# Editing a nanobody against a bacterial FAD synthase middle domain-containing protein

The target, a bacterial FAD synthase middle domain-containing protein: MYIFPGVPEIFRQKFDAIKERFREQPYHLRSVFVRIGEGTLADFLNDLLKNYPLLLLGSYPEFSNPDYKVKVTLESKDGGYLERALTELVARLPRDAVVRIE

The starting nanobody, numbered sequentially along its chain: QVQLVESGGGLVQAGGSLRLSCTASGYTFNIRVMAWYRQAPGKERELVAAIILGRWTMYADSVKGRFTISRDNTKNTVSLQMDSLKPEDTAVYYCNALVKTGRPTGVAEFWGQGTQVTVSS

The two are predicted to dock like this:
């Protein structure tokens, strides 16, 4: 329901719902699971952020999973920006560092 | 140091198919990502599909289920099969490669010259 001139209360309630949908786009999320530790990973993430300064990065160490040491999350409201950042991160990492990409 | 040559573009009717090919030459051992981008007039260049480390594929939402990226390791060739084509797929399609450099965190980016895909209604 979009905005109409002379809005009665019922239309105002519908307008508010529509406005919330257009105001907040979901963030796109990708995860990269790596077998290198956070200390080693830091230089790669810092270099990535130089090219992608609006990217939201998370780094979550895993101590109980033998397959990987760190889950890296990449988030953006811009899906294309995120996907390009993901390809660059993986291209920079050591050859065997990446375990899984989601 | 890496040269990328695209082929397979052309004119096709909506609902049709095309297959793009990109052959890499030069120092190809360190290619980590091969990708297809596209750019329509008046729009920014956008990632369409990528093969990461020869293993993981990813696609723009707008082409999922219609486009398939694949690689022939023996020929350093990456292909994009484009099915169920729509007029909005009309663009210049560019092959792209990300190549690991000798620097610890370094990567270099290479582009092909592009191939035109035109989808008529």

All structures and outcomes here are computed predictions, with no experimental check behind them.

## 1. V33Q, K100F, P104Y and T105Y

Together, these edits scored far below the starting design, which remained the reference. The binder's Val33, in CDR1, had rested on target Thr87. In CDR3, Lys100 had lain against target Arg92, while Thr105 had hydrogen-bonded to target Asp47 and, through the backbone, to Arg92. The variant could not be placed reliably on the target. Added bulk may have crowded the interface, but no single edit could be blamed.

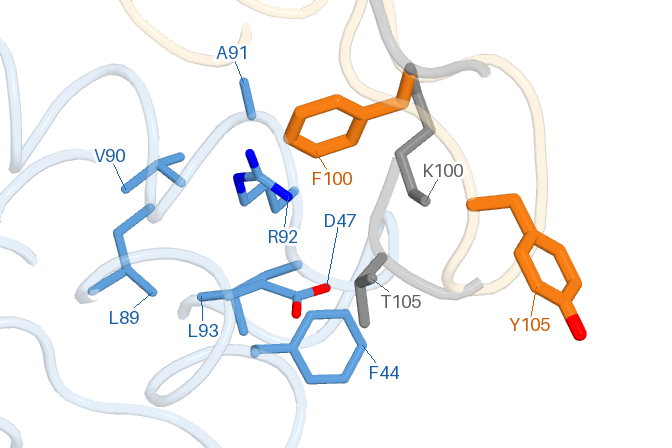
T105Y and K100F are laid onto the earlier design's pose near target Phe44, Asp47 and Arg92, with old side chains in gray, new ones in orange and target residues in blue. Throughout, dashed lines are the polar contacts of just the one model drawn; the discussion ignores those that don't recur across predictions.

## 2. V33S

V33S was favored by the calculation and became the reference. Where valine had pressed against target Thr87, serine only grazed Thr87 and Ala91. Neighboring contacts shifted: binder Met58 reached target Ile101 and binder Leu98 reached target Glu88, while binder Leu53 traded target Val90 for Arg95. The smaller side chain probably let the nanobody settle more comfortably against this helix.

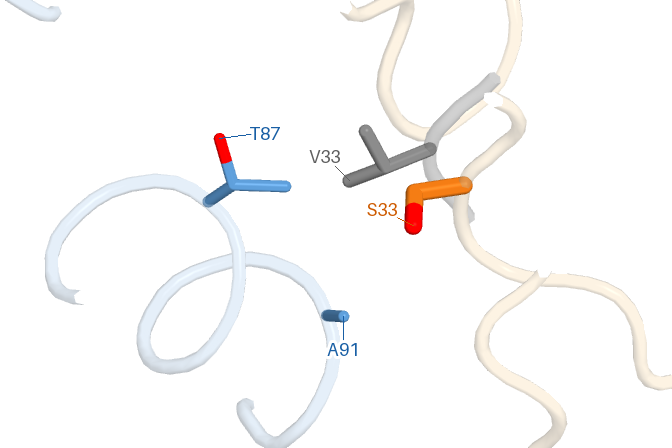
V33S is shown beside target Thr87 and Ala91.

## 3. S33N

The calculation strongly disfavored S33N, so serine stayed. The light contact with target Thr87 and Ala91 gave way to a complex with no dependable arrangement. Asparagine is polar like serine but larger, which suggested that space mattered more than polarity here.

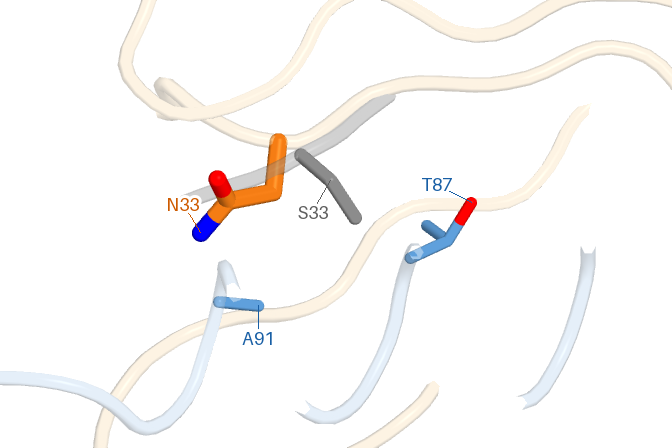
S33N is shown with target Thr87 and Ala91.

## 4. I52Y

I52Y, in CDR2, was predicted to be very damaging and was dropped. The binder's isoleucine had sat against target Thr87 and Val90. Tyrosine kept Val90 but left Thr87 and reached target Ile101, with which binder Met58 lost contact. The ring may have been too large to fit against the helix without displacing its neighbors.

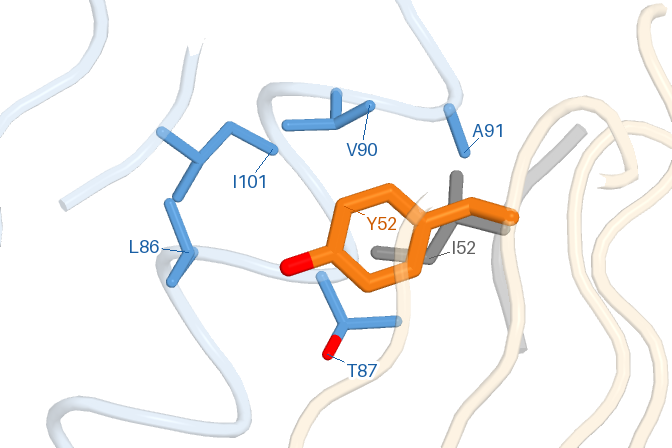
I52Y is shown among target Thr87, Val90 and Ile101.

## 5. I52L

With I52L, the design fell far below the reference, and isoleucine was retained. Leucine touched the same target residues, Thr87 and Val90, although binder Leu53 and Met58 changed partners nearby. The contacts alone did not explain so large a drop. Leucine branches one carbon farther from the backbone than isoleucine, so shape may have been responsible.

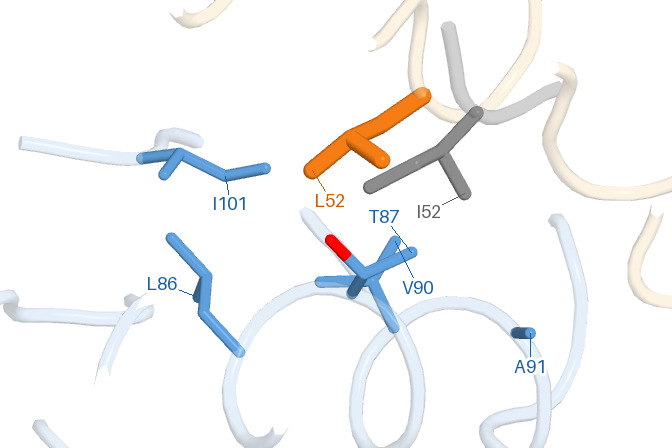
I52L is shown against target Thr87 and Val90.

## 6. W56Y

W56Y scored below the reference and was not kept. The binder's Trp56, in CDR2, had spread across target Val98, Val99, Arg100 and Ile101, where a loop runs into a strand. Tyrosine held on to Val98 and Ile101 but missed the residues between them. This stretch appeared to suit the broader face of tryptophan's fused rings.

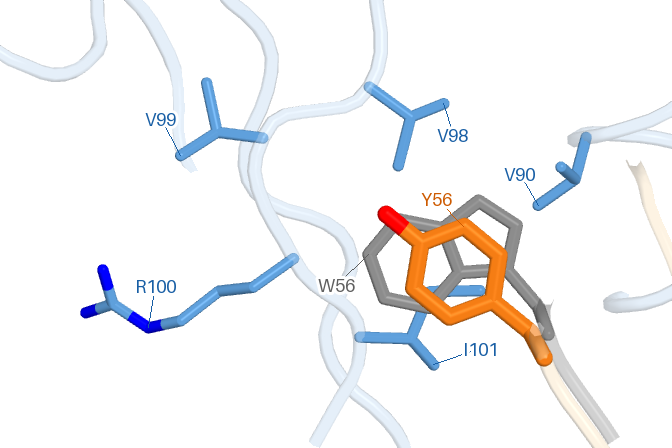
W56Y is shown alongside target Val98, Val99, Arg100 and Ile101.

## 7. Y59G

Y59G was predicted to be tolerated, scoring about level with the reference, which stayed unchanged. The binder's Tyr59, in CDR2, had made no consistent contact with the target, and glycine only brushed target Glu83. Removing a whole ring probably cost little because it lay outside the main interface.

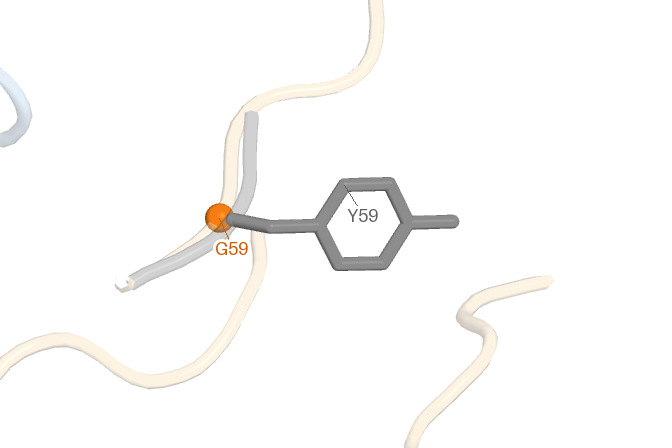
Y59G is shown with no target residue close enough to be drawn.

## 8. F29L, I52A, L98G and T105G

This combination was heavily disfavored and was discarded. In the reference, binder Phe29 had only skimmed target Arg95, but the other positions were well engaged. Binder Ile52 had met target Thr87 and Val90, Leu98 had met target Glu88 and Ala91, and Thr105 had hydrogen-bonded to target Asp47. With all these side chains shortened or removed, no reliable complex emerged. Lost packing was a plausible cause, though the edits' effects could not be separated.

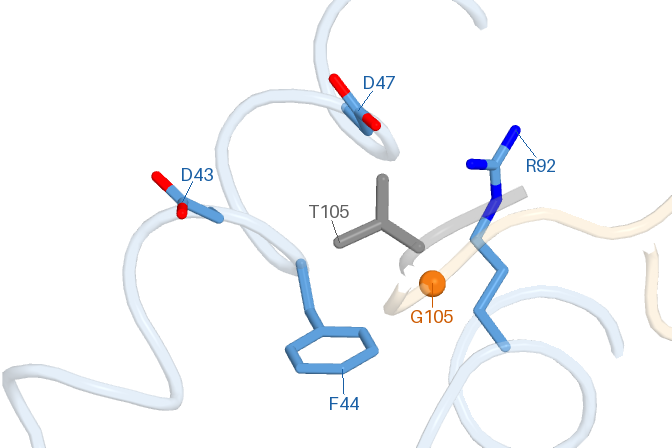
T105G is laid onto the earlier design's pose beside target Asp43, Phe44, Asp47 and Arg92.

## 9. I31D, I52F, L53V and K100T

These edits were predicted to be severely damaging as a group, and none was carried forward. Binder Ile31 and Leu53 had lain near target Arg95, Ile52 against the helix, and Lys100 against target Arg92. The variant's position on the target was uncertain. Phenylalanine at 52 was a suspect, given the result with tyrosine, but it was not tested alone.

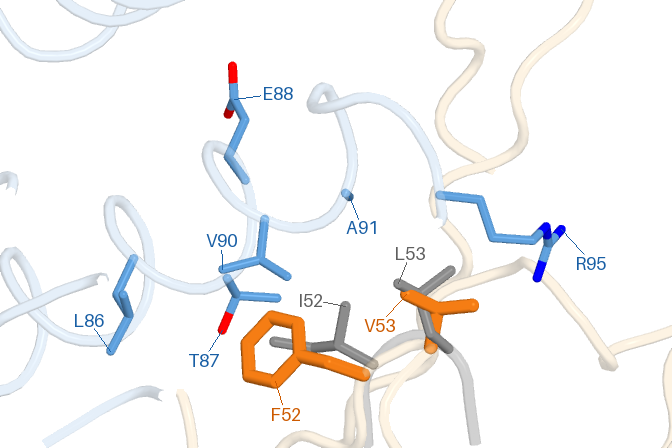
I52F and L53V are laid onto the earlier design's pose near target Thr87, Val90, Ala91 and Arg95.

## 10. S33V, L53N, W56Y and R103G

The variant with these edits scored far below the reference and was set aside. Binder Leu53 had rested on target Arg95, and Arg103 had just reached target Asp47. After editing, the nanobody had no trustworthy placement. Valine at 33 and tyrosine at 56 had each fared worse than the residues they replaced here, so the drop said little about L53N or R103G.

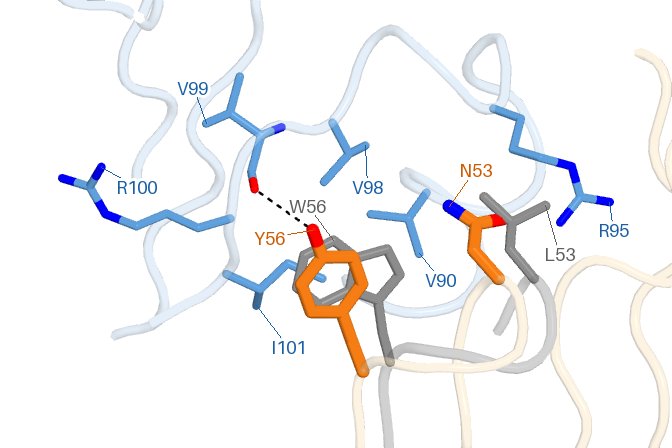
W56Y and L53N are shown near target Arg95, Val98, Arg100 and Ile101.

## 11. I52V

I52V was predicted to be advantageous and became the new reference. Valine kept the contacts with target Thr87 and Val90 and added Ala91, while binder Ala50 came to rest on Thr87. Some contacts were lost, including that of binder Met58 with target Ile101. Valine retains isoleucine's branch next to the backbone but is one carbon smaller, which probably allowed a closer approach to the helix.

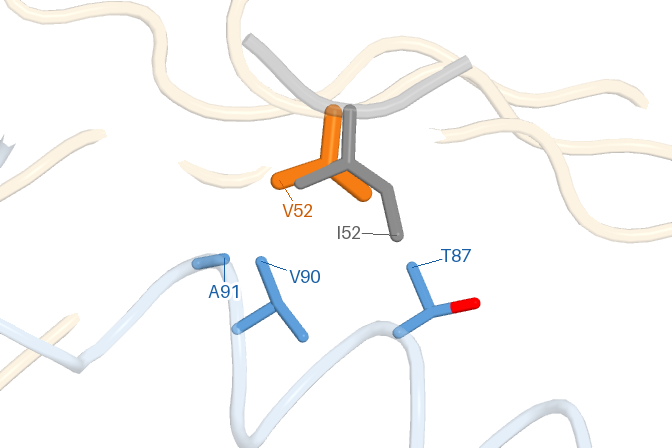
I52V is shown against target Thr87, Val90 and Ala91.

## 12. L53D, Y59F, P104R and G106S

The calculation favored this set, and all four edits entered the reference. In CDR2, binder Leu53 had simply leaned on target Arg95, whereas aspartate formed a salt bridge with it. In CDR3, binder Pro104 had hardly reached target Phe44 and Arg92, whereas arginine lay against Phe44 and formed a salt bridge with target Asp43. Binder positions 59 and 106 stayed in faint contact with target Glu83 and Arg92, respectively.

Elsewhere, binder Arg32 gained a hydrogen bond to the backbone of target Val90, and binder Met58 settled onto target Thr87 and Val90. Pairing opposite charges was an attractive explanation for the gain, but no edit in the set was isolated.

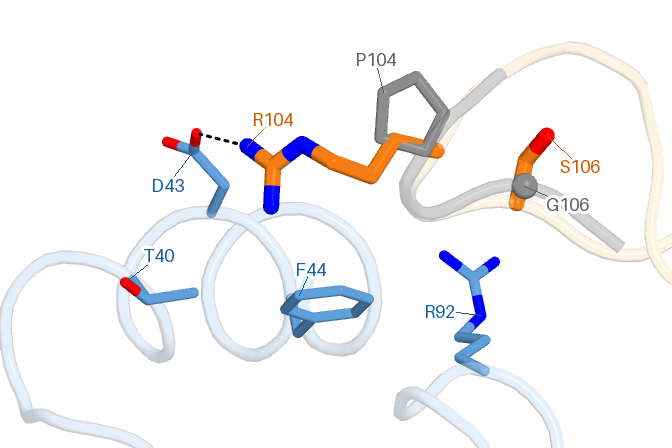
P104R and G106S are shown near target Asp43, Phe44 and Arg92.

## 13. V52L

V52L scored far below the reference, so valine stayed. Leucine touched target Thr87 and Val90 but not Ala91. Binder Ala50 lost target Thr87, and binder Trp56 lost target Val90 and Val99. Leucine had now fared badly in two backgrounds, supporting the idea that its shape disturbed the packing around it.

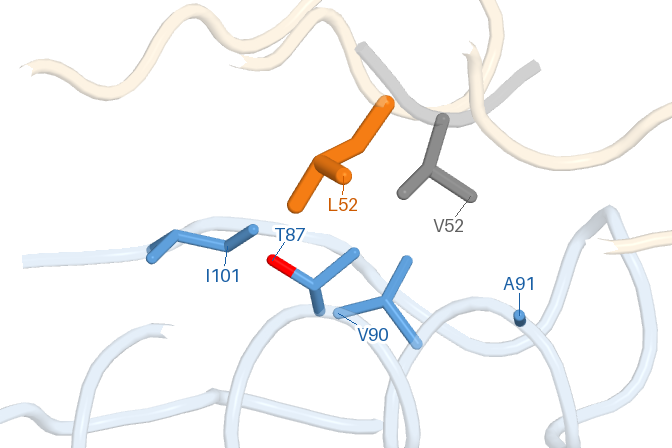
V52L is shown with target Thr87, Val90 and Ala91.

## 14. R32E

R32E, in CDR1, was disfavored and was not adopted. The binder's arginine had hydrogen-bonded to the backbone of target Val90, Ala91 and Leu93, despite lying near the positive Arg95. Glutamate formed a salt bridge with Arg95 but lost those bonds, and binder Asp53 ended up near the negative Asp96 of the target.

Carbonyl oxygens left exposed at the end of a helix need hydrogen-bond donors, which arginine supplies and charged glutamate cannot. Those backbone bonds were probably worth more than the new charge pair.

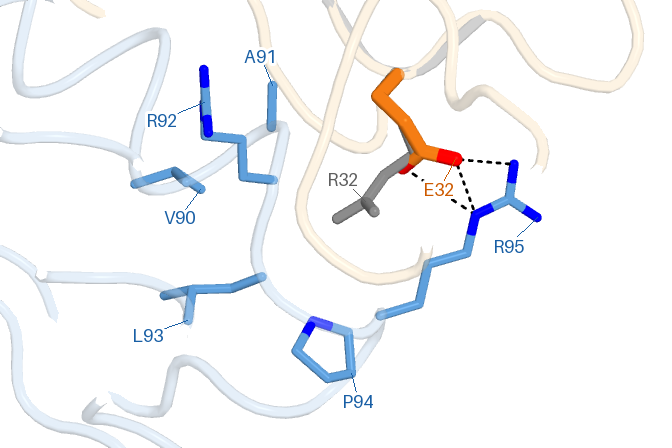
R32E is shown beside target Val90, Ala91, Leu93 and Arg95.

## 15. M58W

Replacing methionine in M58W put the design below the reference, and the edit was dropped. The binder's Met58, in CDR2, had lain along target Leu86, Thr87 and Val90. Tryptophan kept these contacts, added target Glu83 and hydrogen-bonded to Thr87. However, binder Val52 lost target Ala91 and binder Trp56 lost target Val90. The rigid ring may have made its own contacts at its neighbors' expense.

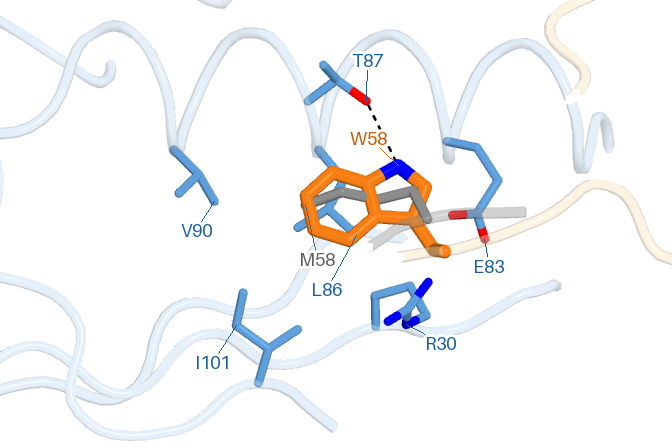
M58W is shown along target Glu83, Leu86, Thr87 and Val90.

## 16. L98E

L98E, in CDR3, was predicted to be highly damaging, and leucine was kept. The binder's Leu98 had rested against target Glu88 and Ala91, and with glutamate the complex could not be modelled with confidence. The edit likely removed a hydrophobic contact while setting one negative charge beside another.

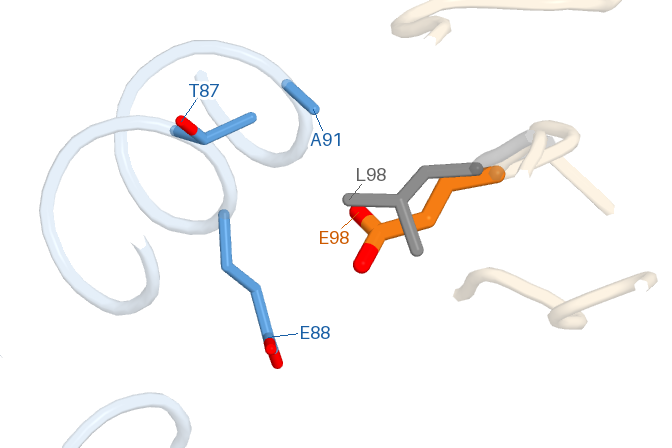
L98E is laid onto the earlier design's pose near target Thr87, Glu88 and Ala91.

## 17. V52I, W56F, M58I and K100R

Although chemically conservative, these edits together scored below the reference and were not kept. Binder Ile52 touched target Thr87 in place of Ala91, Phe56 lost target Val90 and Arg100, and Ile58 traded target Val90 for Glu83. The hydrogen bond from binder position 100 moved from the backbone of target Arg92 to that of Leu93. Thinner coverage of Val90 may have contributed, but the cost could not be assigned to any one edit.

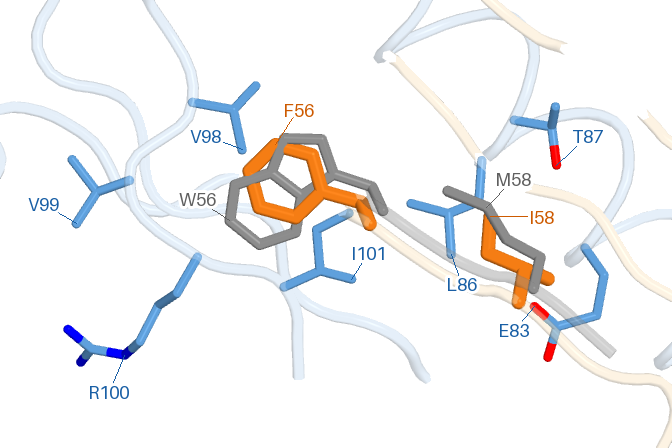
W56F and M58I are shown near target Leu86, Thr87, Val98 and Ile101.

## 18. S33V

Restoring the original valine with S33V was strongly disfavored, so serine remained. Valine made fuller contact with target Thr87 and Ala91, yet binder Ala50 lost Thr87, Val52 lost Ala91, and Trp56 lost target Val90. It seemed to act as a wedge, holding CDR2 away from the helix.

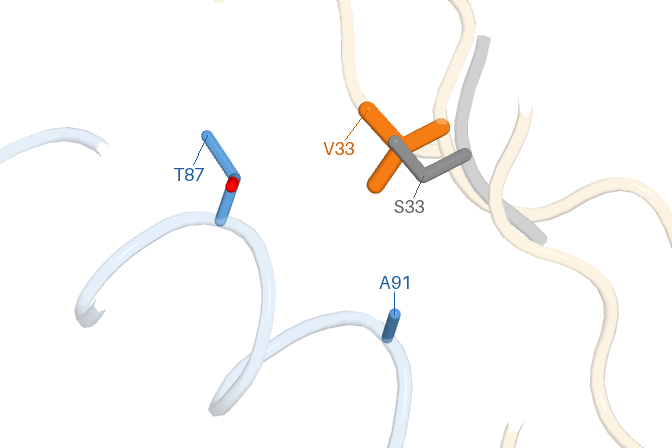
S33V is shown against target Thr87 and Ala91.

## The resulting design

The best design was variant 12, which carried V33S, I52V, L53D, Y59F, P104R and G106S. It scored far above the starting nanobody, and its interface was predicted with confidence.

Its sequence: QVQLVESGGGLVQAGGSLRLSCTASGYTFNIRSMAWYRQAPGKERELVAAIVDGRWTMFADSVKGRFTISRDNTKNTVSLQMDSLKPEDTAVYYCNALVKTGRRTSVAEFWGQGTQVTVSS

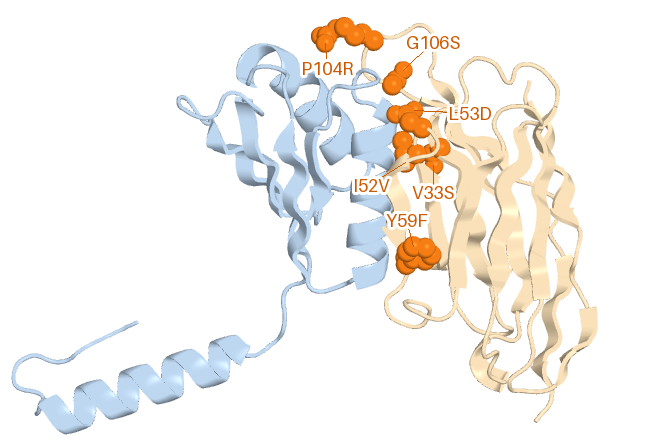
The whole final complex is shown with the target in pale blue, the binder in pale orange and side chains that differ from the start as orange spheres.

## What this target wants from a binder

The predictions favored a close fit against the target helix running from Glu83 to Arg92, especially around Thr87, Val90 and Ala91. On the binder, that meant a small serine at 33, a compact valine at 52, a flexible methionine at 58 and a hydrophobic leucine at 98. Framework residues Tyr37 and Leu47 met the same helix near target Arg84.

Beside this core, the calculation preferred a broad tryptophan at binder position 56 to cover target Val98 through Ile101, and an arginine at 32 to donate hydrogen bonds to the backbone at the helix's end. Binder position 59 appeared to contribute little.

The favored design also matched charges around the edge: binder Asp53 with target Arg95, Arg103 with target Asp47, and Arg104 with target Asp43. Binder Thr105 hydrogen-bonded to Asp47, and Lys100 to the backbone of target Arg92. These positions were edited only in groups, so their individual value remained uncertain.

The predictions argued against valine or asparagine at binder position 33, leucine or tyrosine at 52, a smaller ring at 56, tryptophan at 58, and a negative charge at 32 or 98. An added contact or salt bridge was no guarantee of a gain, and the calculation tended to favor side chains that left their neighbors well seated on the helix.